Side-chain substitutions in a nanobody modelled against a FluMu N-terminal domain protein

A surface that mixes acidic and hydrophobic side chains poses a difficult chemical problem, because a binder must cover the nonpolar groups without stripping the carboxylates of water and leaving them unpaired. The site studied here, where a helix, a strand and neighboring loops meet, is such a surface. It belongs to a Mu-like prophage FluMu N-terminal domain-containing protein from Hyphomicrobiales, and the sequence used may represent only one domain. All structures and all effects on binding were computed, and none was measured.

Target sequence: MAKTPKSTQAENEEAAPEMAGAPGEKVKVRGPEDGRWRGGVQFGPTEREIDLSEITAEAFAEIEADSYLEVRWVEPAPAPEPETPKAPEPQA

Starting nanobody (VHH) sequence: QVQLVESGGGSVQAGGSLRLSCAASGSRSGRYLMGWFRQAPGKEREGVAALSTISGSTYYADSVKGRFTVSLDNAKNTVYLQMNSLKPEDTALYYCAAASTFNVGRIFNIDYDYWGQGTQVTVSA

This is the structural model for those sequences.
């Protein structure tokens, strides 16, 4: 059902748009050879990186909903974690 | 790496409801397309429902539209599949899956990167 109370309050000021994600949360988007505009961004056959904090949730939803675009979540590099290491390999 | 653990399966009479849970864990349990698939004995695995954890958008197979609802609890990193008006045809092993790359034109035909072990749903007449 419609949630009436909270969202109507937010419009007292200039409503800041909800961003698609936090700083550092990134996706790469690929589009067709001849380009395709969605969410205010143009996409071609080479992946284009988007930081989700720099695009509104609404704009990103347009990108994600387009069947001509491919979206790939970019996992941030982890901090150095213990992998299942063998002995450290000697330096050559 | 993401680990997915399903729960909530069981036996129910036709017309009943069940809610499946898929708890995601791992250092990178962030943004994925989360999908539910099912496989009955002797049949191919088929997509049931999916949810983007980036946008919140949901997708459903025609056979379950209006009866199943997929949702996300971001705080718990858990995706749910609410299954209402269950039919014997819904009997299957249900799997949760996650994909880091997707295209909405092929939402159930992409390569999902991570899979759970499955939870059995049995619907008796």
């Amino acid at each position: 059902m419609a949630k009436t109370p909270k969202s109507t309050q937010a419009e007292n000021e200039e409503a800041a748009p909800e961003m698609a994600g936090a700083p550092g949360e990134k996706v790469k988007v690929r589009g067709p050879e001849d380009g395709r505009w969605r969410g205010g961004v143009q996409f071609g056959p080479t992946e284009r990186e988007i930081d989700l904090s720099e695009i509104t949730a609404e704009a990103f939803a347009e990108i994600e909903a387009d069947s001509y675009l491919e979206v790939r979540w970019v996992e941030p590099a982890p901090a150095p974690e213990p992998e299942t290491p063998k002995a450290p390999e000697p330096q050559a | 790496q993401v680990q997915l653990v399903e729960s909530g399966g069981g036996s129910v009479q036709a017309g009943g409801s069940l809610r499946l849970s898929c708890a995601a864990s791992g250092s990178r349990s962030g943004r994925y397309l989360m999908g539910w698939f099912r496989q009955a004995p002797g049949k191919e695995r088929e997509g049931v429902a999916a949810l983007s954890t980036i946008s919140g958008s949901t997708y459903y197979a025609d056979s379950v539209k209006g009866r199943f609802t997929v949702s996300l609890d971001n705080a718990k990193n858990t995706v749910y599949l609410q299954m209402n008006s269950l039919k014997p045809e819904d009997t299957a092993l249900y799997y949760c899956a996650a994909a880091s790359t997707f295209n909405v034109g092929r939402i159930f035909n992409i390569d999902y990167d991570y899979w759970g072990q499955g939870t059995q749903v049995t619907v008796s007449a």

Residues are numbered sequentially along each chain, without an antibody numbering scheme. In the starting model, the binder's CDR3 paired with the target strand running from Glu70 to Trp73, CDR2 faced the helix bearing Phe60 and Glu64, and CDR1 lay near Glu25, Trp73 and Glu75. Each candidate carried substitutions in the binder and was compared with the template, meaning the best design up to that point.

The first candidate changed arginine 28 to glycine in CDR1, where the arginine rested against the target's Glu75. The substitution was computed to be neutral, and the template was kept. Gly28 only grazed the target's Trp73 and Glu75, suggesting that the arginine's contact contributed little in this pose.

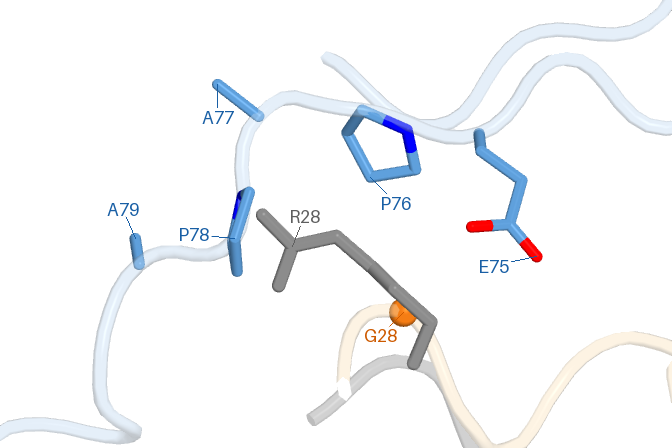
Arginine 28 to glycine near target residues Glu75 to Ala79, with the old side chain gray, the new one orange and the target's residues blue. The close-ups each come from a single predicted structure, whose polar contacts are dashed; the text follows the consensus of the predictions, so the two can differ.

Serine 27 to asparagine was combined with tyrosine 32 to arginine, both in CDR1. The serine had no stable contact, and the tyrosine only brushed the target's Glu75. This pair was computed to be unfavorable and was dropped. The binder could no longer be placed reliably, so neither substitution could be singled out, although added positive charge was evidently not enough on this acidic surface.

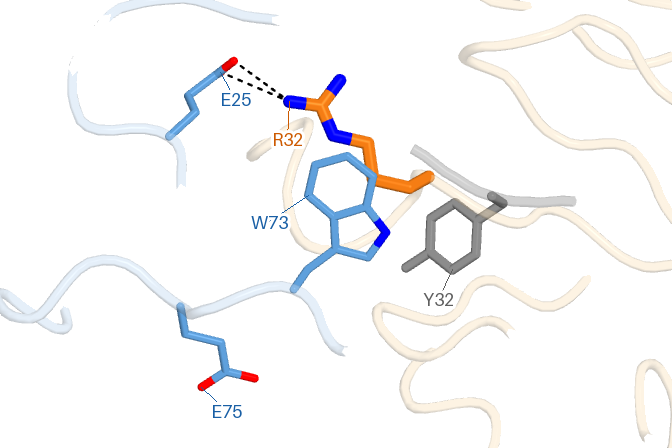
Tyrosine 32 to arginine, with the target's Glu25, Trp73 and Glu75.

In CDR2, isoleucine 54 to glutamate replaced a side chain that lay against the target's Phe60. The computed effect was unfavorable, and the template stood. No dependable pose emerged. A carboxylate would probably be a poor partner for the phenyl ring and might also be repelled by the target's nearby Glu64.

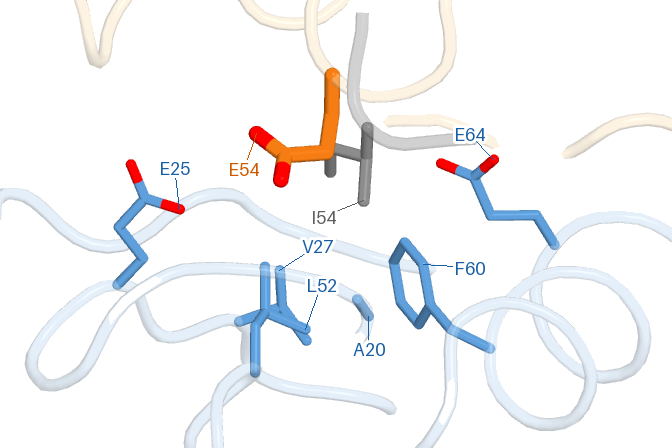
Isoleucine 54 to glutamate, with target residues including Leu52, Phe60 and Glu64.

Serine 27 to tyrosine put a large ring at a CDR1 position that had no lasting contact with the target. Predicted binding was essentially unchanged, and the substitution was not retained. Tyr27 leaned on the target's Glu75 and the binder's Ile54 reached Trp73, but these additions apparently offered no net benefit.

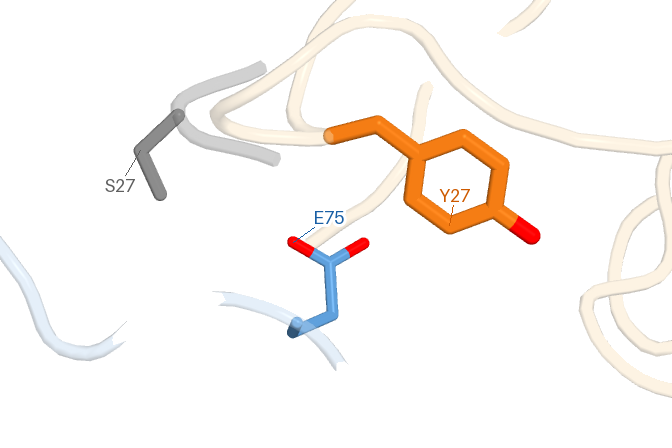
Serine 27 to tyrosine beside the target's Glu75, with the old binder laid onto the new pose.

The next candidate altered CDR3 with phenylalanine 102 to arginine and glycine 105 to tyrosine. Phe102 lay against the target's Glu64 and Val71 and shared a backbone hydrogen bond with Val71, while Gly105 skimmed Ser67. The combination was computed to be strongly unfavorable and was discarded. The model gave no trustworthy arrangement of the complex. Burying a charge at 102 or crowding the loop at 105 could each have been responsible.

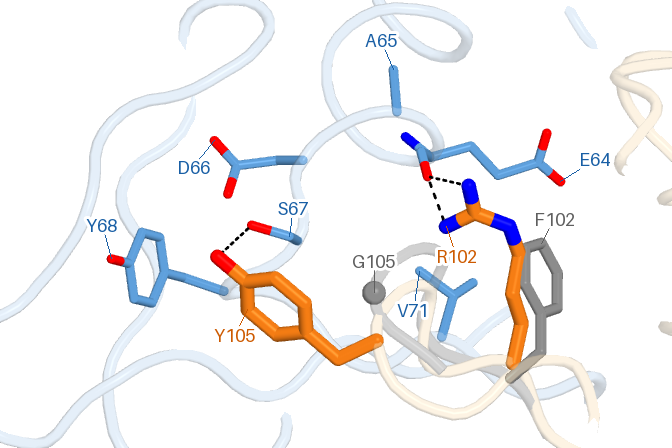
Phenylalanine 102 to arginine and glycine 105 to tyrosine, with the target's Glu64 to Tyr68 and Val71.

Valine 104 to proline changed the CDR3 residue that covered the target's Ala65, Asp66 and Ser67. This substitution was computed to be favorable, and the candidate became the template. Pro104 covered the same residues, but contacts shifted elsewhere. The binder's Ser27 gained a hydrogen bond to the target's Glu75, and Arg28 and Ser29 settled against Trp73. The binder's Arg31 lost its salt bridge to Glu25 and its contact with Trp73, and Asn103 lost its hydrogen bond to the Ser67 backbone. Proline restricts the backbone and may have held CDR3 in a suitable shape, although the rearrangement of CDR1 could also have contributed.

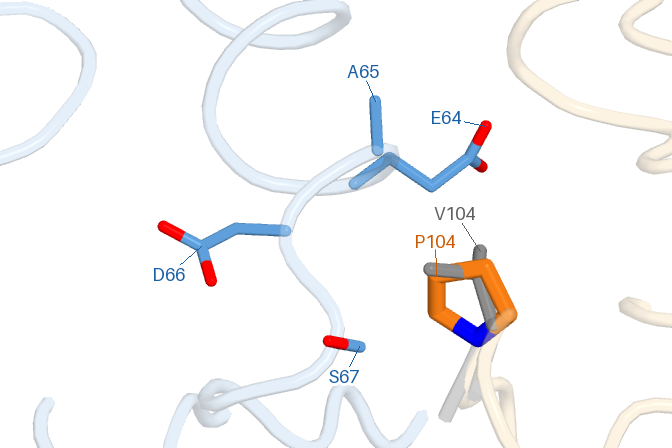
Valine 104 to proline, with the target's Glu64, Ala65, Asp66 and Ser67.

On this template, phenylalanine 102 to leucine replaced the CDR3 ring that contacted the target's Glu64, at a residue still hydrogen-bonded to the Val71 backbone. The computed outcome was neutral, so phenylalanine stayed. Leu102 preserved both interactions, and the binder's Ser29 gained contact with the target's Glu75. Aromatic character therefore seemed dispensable here.

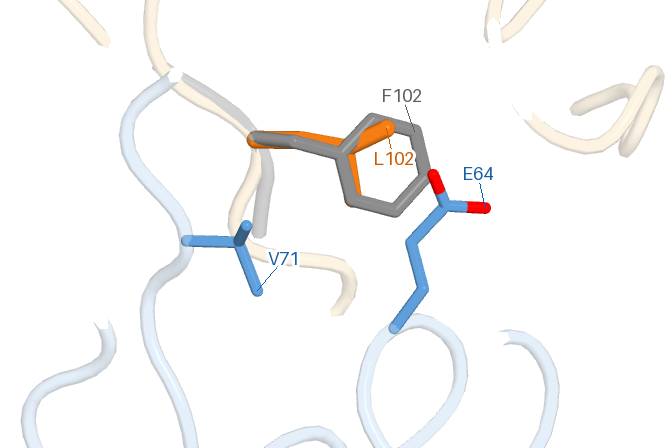
Phenylalanine 102 to leucine, with the target's Glu64 and Val71.

Tyrosine 32 to methionine followed. In the template that now carried Pro104, this CDR1 tyrosine hydrogen-bonded to the target's Glu64 and nestled against Glu64, Val71 and Trp73. Its replacement was computed to be strongly unfavorable and was not adopted. The binder's position became uncertain, plausibly because a flexible thioether supplies neither a rigid ring nor a hydrogen-bond donor.

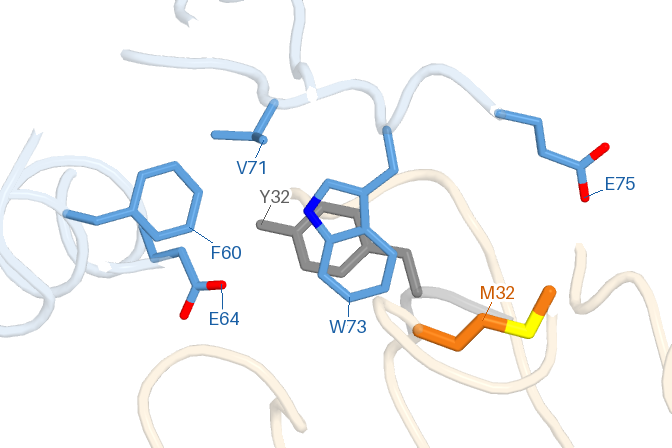
Tyrosine 32 to methionine, with the target's Phe60, Glu64, Val71, Trp73 and Glu75.

Phenylalanine 102 to isoleucine returned to the CDR3 residue that touched the target's Glu64 and paired with the Val71 backbone. The computed effect was favorable, and this candidate became the template. Ile102 made the same contacts, so they did not explain the gain. Since leucine had been neutral, merely removing the ring was an unlikely cause. Isoleucine branches at its beta carbon, which tends to promote an extended backbone and may have supported pairing with the target strand.

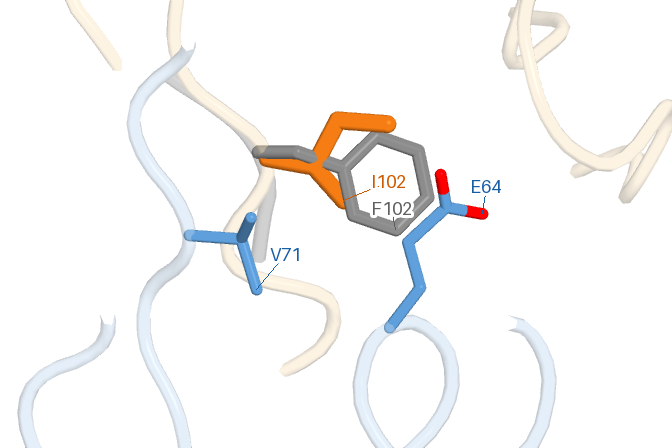
Phenylalanine 102 to isoleucine, with the target's Glu64 and Val71.

Next door in CDR3, threonine 101 to phenylalanine enlarged a side chain that sat against the target's Glu70. The candidate was computed to be unfavorable and was set aside. Phe101 touched both Glu70 and Arg72 of the target, and the binder's Tyr32 also reached Arg72, but the binder's Asn103 lost contact with Glu70. The ring may have disturbed the fit along the strand despite touching more of it.

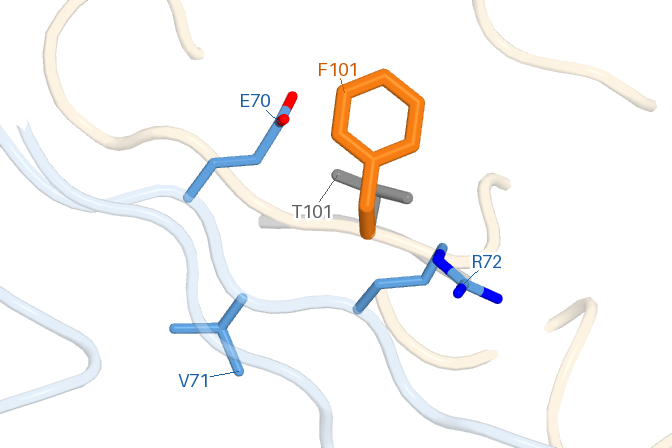
Threonine 101 to phenylalanine, with the target's Glu70, Val71 and Arg72.

Tyrosine 32 to phenylalanine removed only the hydroxyl from the CDR1 residue that hydrogen-bonded to the target's Glu64 and lay against Val71 and Trp73. The result was computed to be strongly unfavorable, and tyrosine was retained. Phe32 still touched Val71 and Trp73 and also met the target's Phe60, but no longer engaged Glu64. This comparison pointed to the hydroxyl as a key group, probably because it satisfies a carboxylate that the binder partly shields from water.

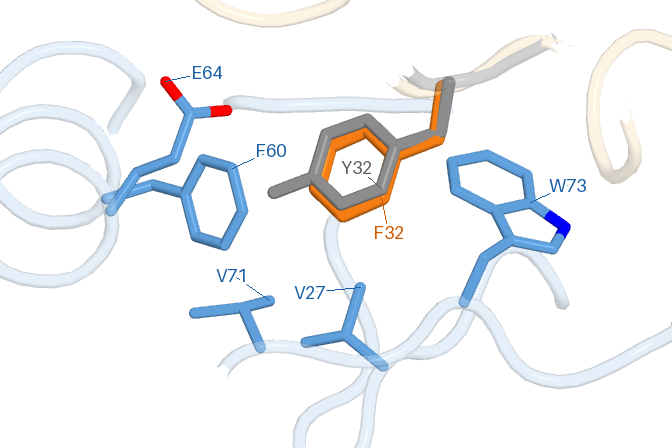
Tyrosine 32 to phenylalanine, with the target's Val27, Phe60, Glu64, Val71 and Trp73.

Tyrosine 32 to leucine in CDR1 was then paired with serine 52 to lysine in CDR2. Both original residues hydrogen-bonded to the target's Glu64, and the tyrosine also contacted Val71 and Trp73. Together the substitutions were computed to be strongly unfavorable, leaving the template in place. No credible pose was obtained. Losing the tyrosine could have sufficed, so the lysine's own effect remained unknown, but its charge did not rescue the design.

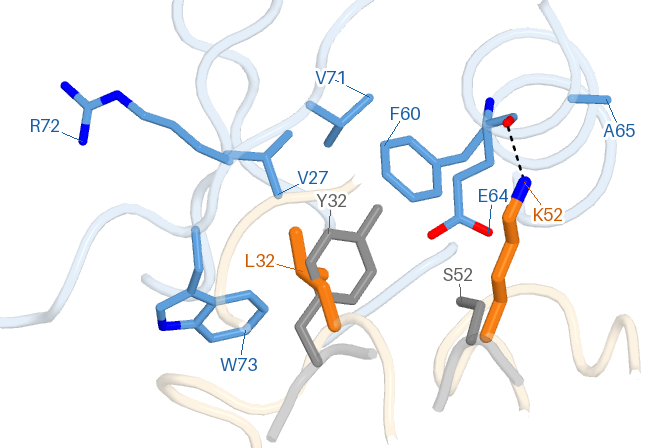
Tyrosine 32 to leucine and serine 52 to lysine, with target residues including Phe60, Glu64, Val71 and Trp73.

Another candidate combined isoleucine 54 to phenylalanine with tyrosine 59 to phenylalanine, both in CDR2. Ile54 rested on the target's Phe60 and Trp73, whereas Tyr59 made only glancing contact with Glu64 and Ala65. The computed outcome was unfavorable, and neither change was kept. Phe54 touched the same aromatic residues, and Phe59 had no persistent partner. In CDR1, Arg28 left the target's Glu25 and Trp73 for Pro76 and Pro78, Ser29 left Trp73, and Arg31 took over the Glu25 salt bridge. The larger ring at 54 may have displaced CDR1, although a role for the lost hydroxyl at 59 could not be excluded.

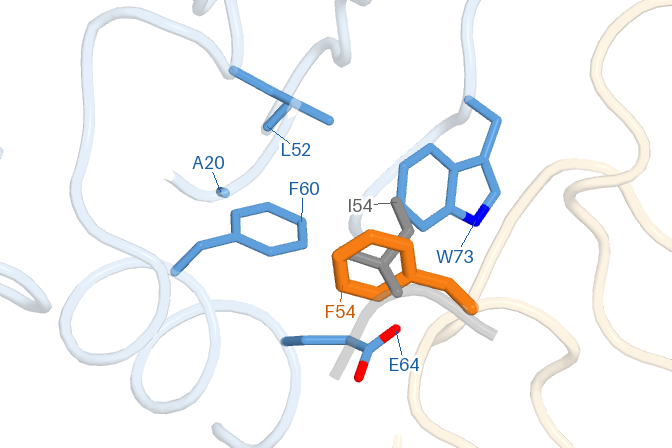
Isoleucine 54 to phenylalanine, with the target's Ala20, Leu52, Phe60, Glu64 and Trp73.

Threonine 101 to histidine placed a polar ring where the CDR3 threonine met the target's Glu70. This was computed to be strongly unfavorable and was not carried forward. His101 touched Glu70 and Arg72, and the binder's Ile102 gained contact with Val71. However, the binder's Arg28 lost its Glu25 salt bridge and its contact with Trp73, and Asn103 again parted from Glu70. As with phenylalanine, a ring appeared to fit poorly beside the strand.

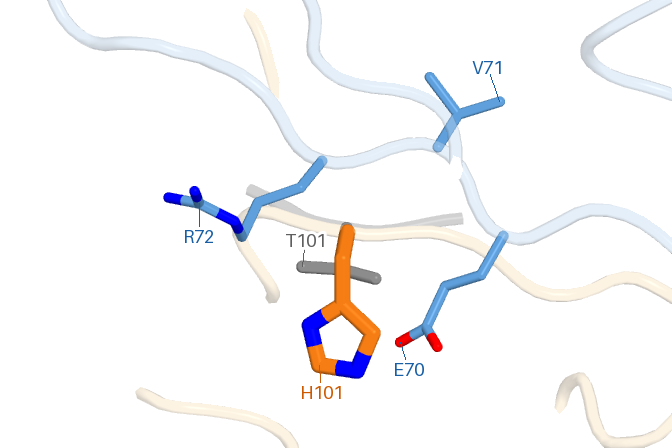
Threonine 101 to histidine, with the target's Glu70, Val71 and Arg72.

Serine 57 to arginine in CDR2 was introduced with isoleucine 110 to valine in CDR3. The serine lightly touched the target's Glu64, and the isoleucine had no regular target contact. The pair was computed to be favorable, and both entered the template. Arg57 lay against the target's Ala65, while Val110 remained out of steady contact. The arginine may have added packing and positive charge near an acidic patch, but no salt bridge was seen for it, and an indirect effect of Val110 remained possible.

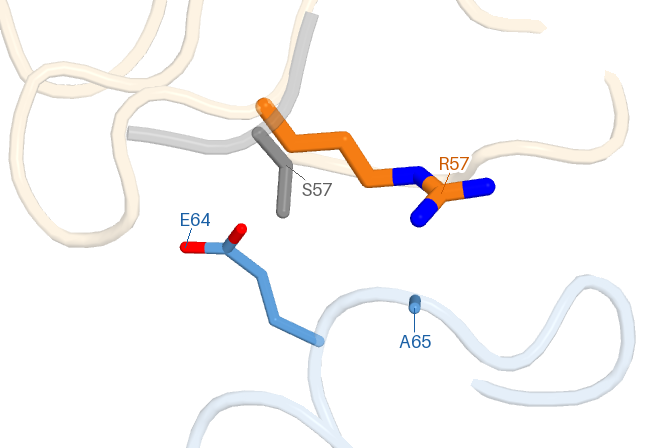
Serine 57 to arginine, with the target's Glu64 and Ala65.

Serine 100 to methionine and proline 104 to phenylalanine were tested together in CDR3. Ser100 formed a backbone hydrogen bond with the target's Trp73, and Pro104 covered Ala65, Asp66 and Ser67. Their replacement was computed to be strongly unfavorable and was rejected. Met100 kept the backbone bond, but Phe104 touched only Ala65. Losing the compact, rigid proline was a plausible cause, though the methionine's share was not isolated.

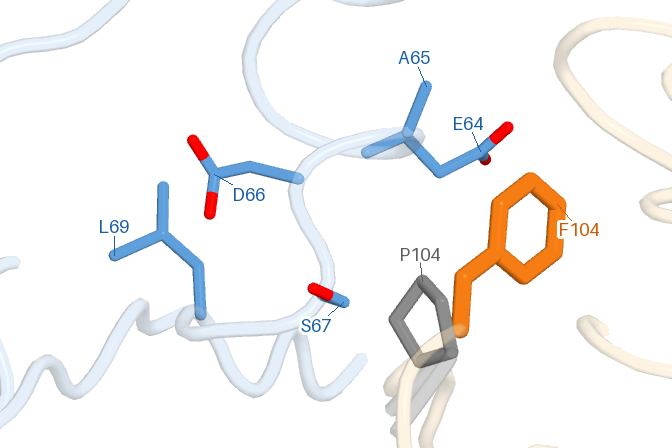
Proline 104 to phenylalanine, with the target's Glu64 to Ser67 and Leu69.

Tyrosine 59 to asparagine in CDR2 was combined with threonine 101 to histidine in CDR3. The tyrosine just reached the target's Glu64, and the threonine abutted Glu70. The computed effect was strongly unfavorable, so the template was unchanged. The binder had no well-defined placement. Because histidine alone had been damaging in the previous template, little could be inferred about the asparagine.

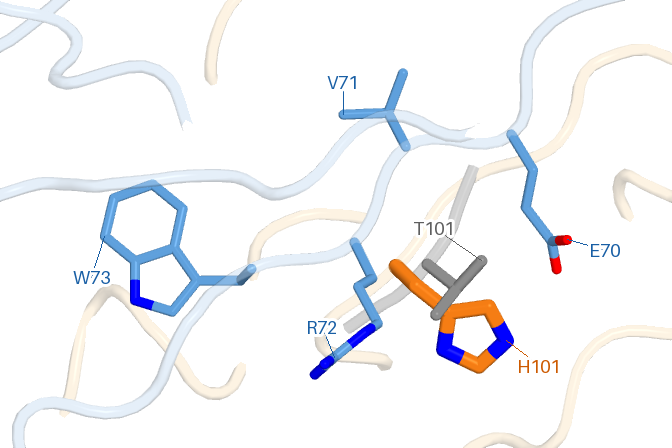
Threonine 101 to histidine, with the target's Glu70 to Trp73.

Threonine 101 to glycine removed the CDR3 side chain that contacted the target's Glu70. It was computed to be strongly unfavorable, and threonine was kept. Gly101 made only marginal contact with the target's Val71 and Arg72. The binder's Ile102 gained contact with Val71, while Arg28 lost its salt bridge to Glu25. With both larger and smaller residues faring worse, threonine's compact, beta-branched shape seemed suited to holding this segment against the target strand.

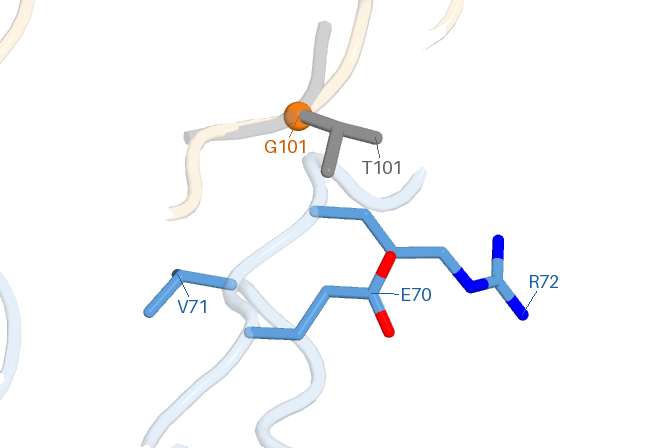
Threonine 101 to glycine, with the target's Glu70, Val71 and Arg72.

The best design overall carried valine 104 to proline, phenylalanine 102 to isoleucine, serine 57 to arginine and isoleucine 110 to valine. It was computed to be far more favorable than the starting nanobody, and its interface was predicted with confidence.

Final nanobody sequence: QVQLVESGGGSVQAGGSLRLSCAASGSRSGRYLMGWFRQAPGKEREGVAALSTISGRTYYADSVKGRFTVSLDNAKNTVYLQMNSLKPEDTALYYCAAASTINPGRIFNVDYDYWGQGTQVTVSA

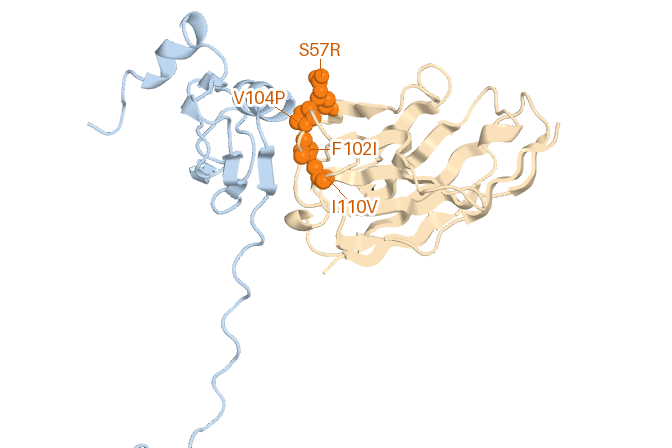
The whole final complex, with the target pale blue, the binder pale orange and the side chains that differ from the start shown as orange spheres.

Taken together, the predictions favored a binder that paired with the target's strand and supplied hydroxyl groups to its Glu64. In CDR3, the backbones of Ser100 and Ile102 bonded to the target's Trp73 and Val71. The preferred side chains were beta-branched threonine at 101, isoleucine at 102, and proline at 104 over the target's Ala65 to Ser67. The binder's Asn103 and Arg106 met the target's Glu70, the arginine through a salt bridge. Position 32 called for tyrosine, whose ring lay against the target's Val71 and Trp73 while its hydroxyl joined those of the binder's Ser52 and Ser55 at Glu64. Isoleucine suited position 54, against the target's Phe60 and Trp73, and arginine at 57 was favored in company with valine at 110. The binder's residues 27 to 29 engaged the target's Glu25, Trp73 and Glu75, although 27 and 28 had tolerated substitution in the starting design. The predictions argued against removing the hydroxyl at 32, placing a carboxylate at 54 or using a ring or glycine at 101, and they gave no support to adding bulk or positive charge without regard to local fit.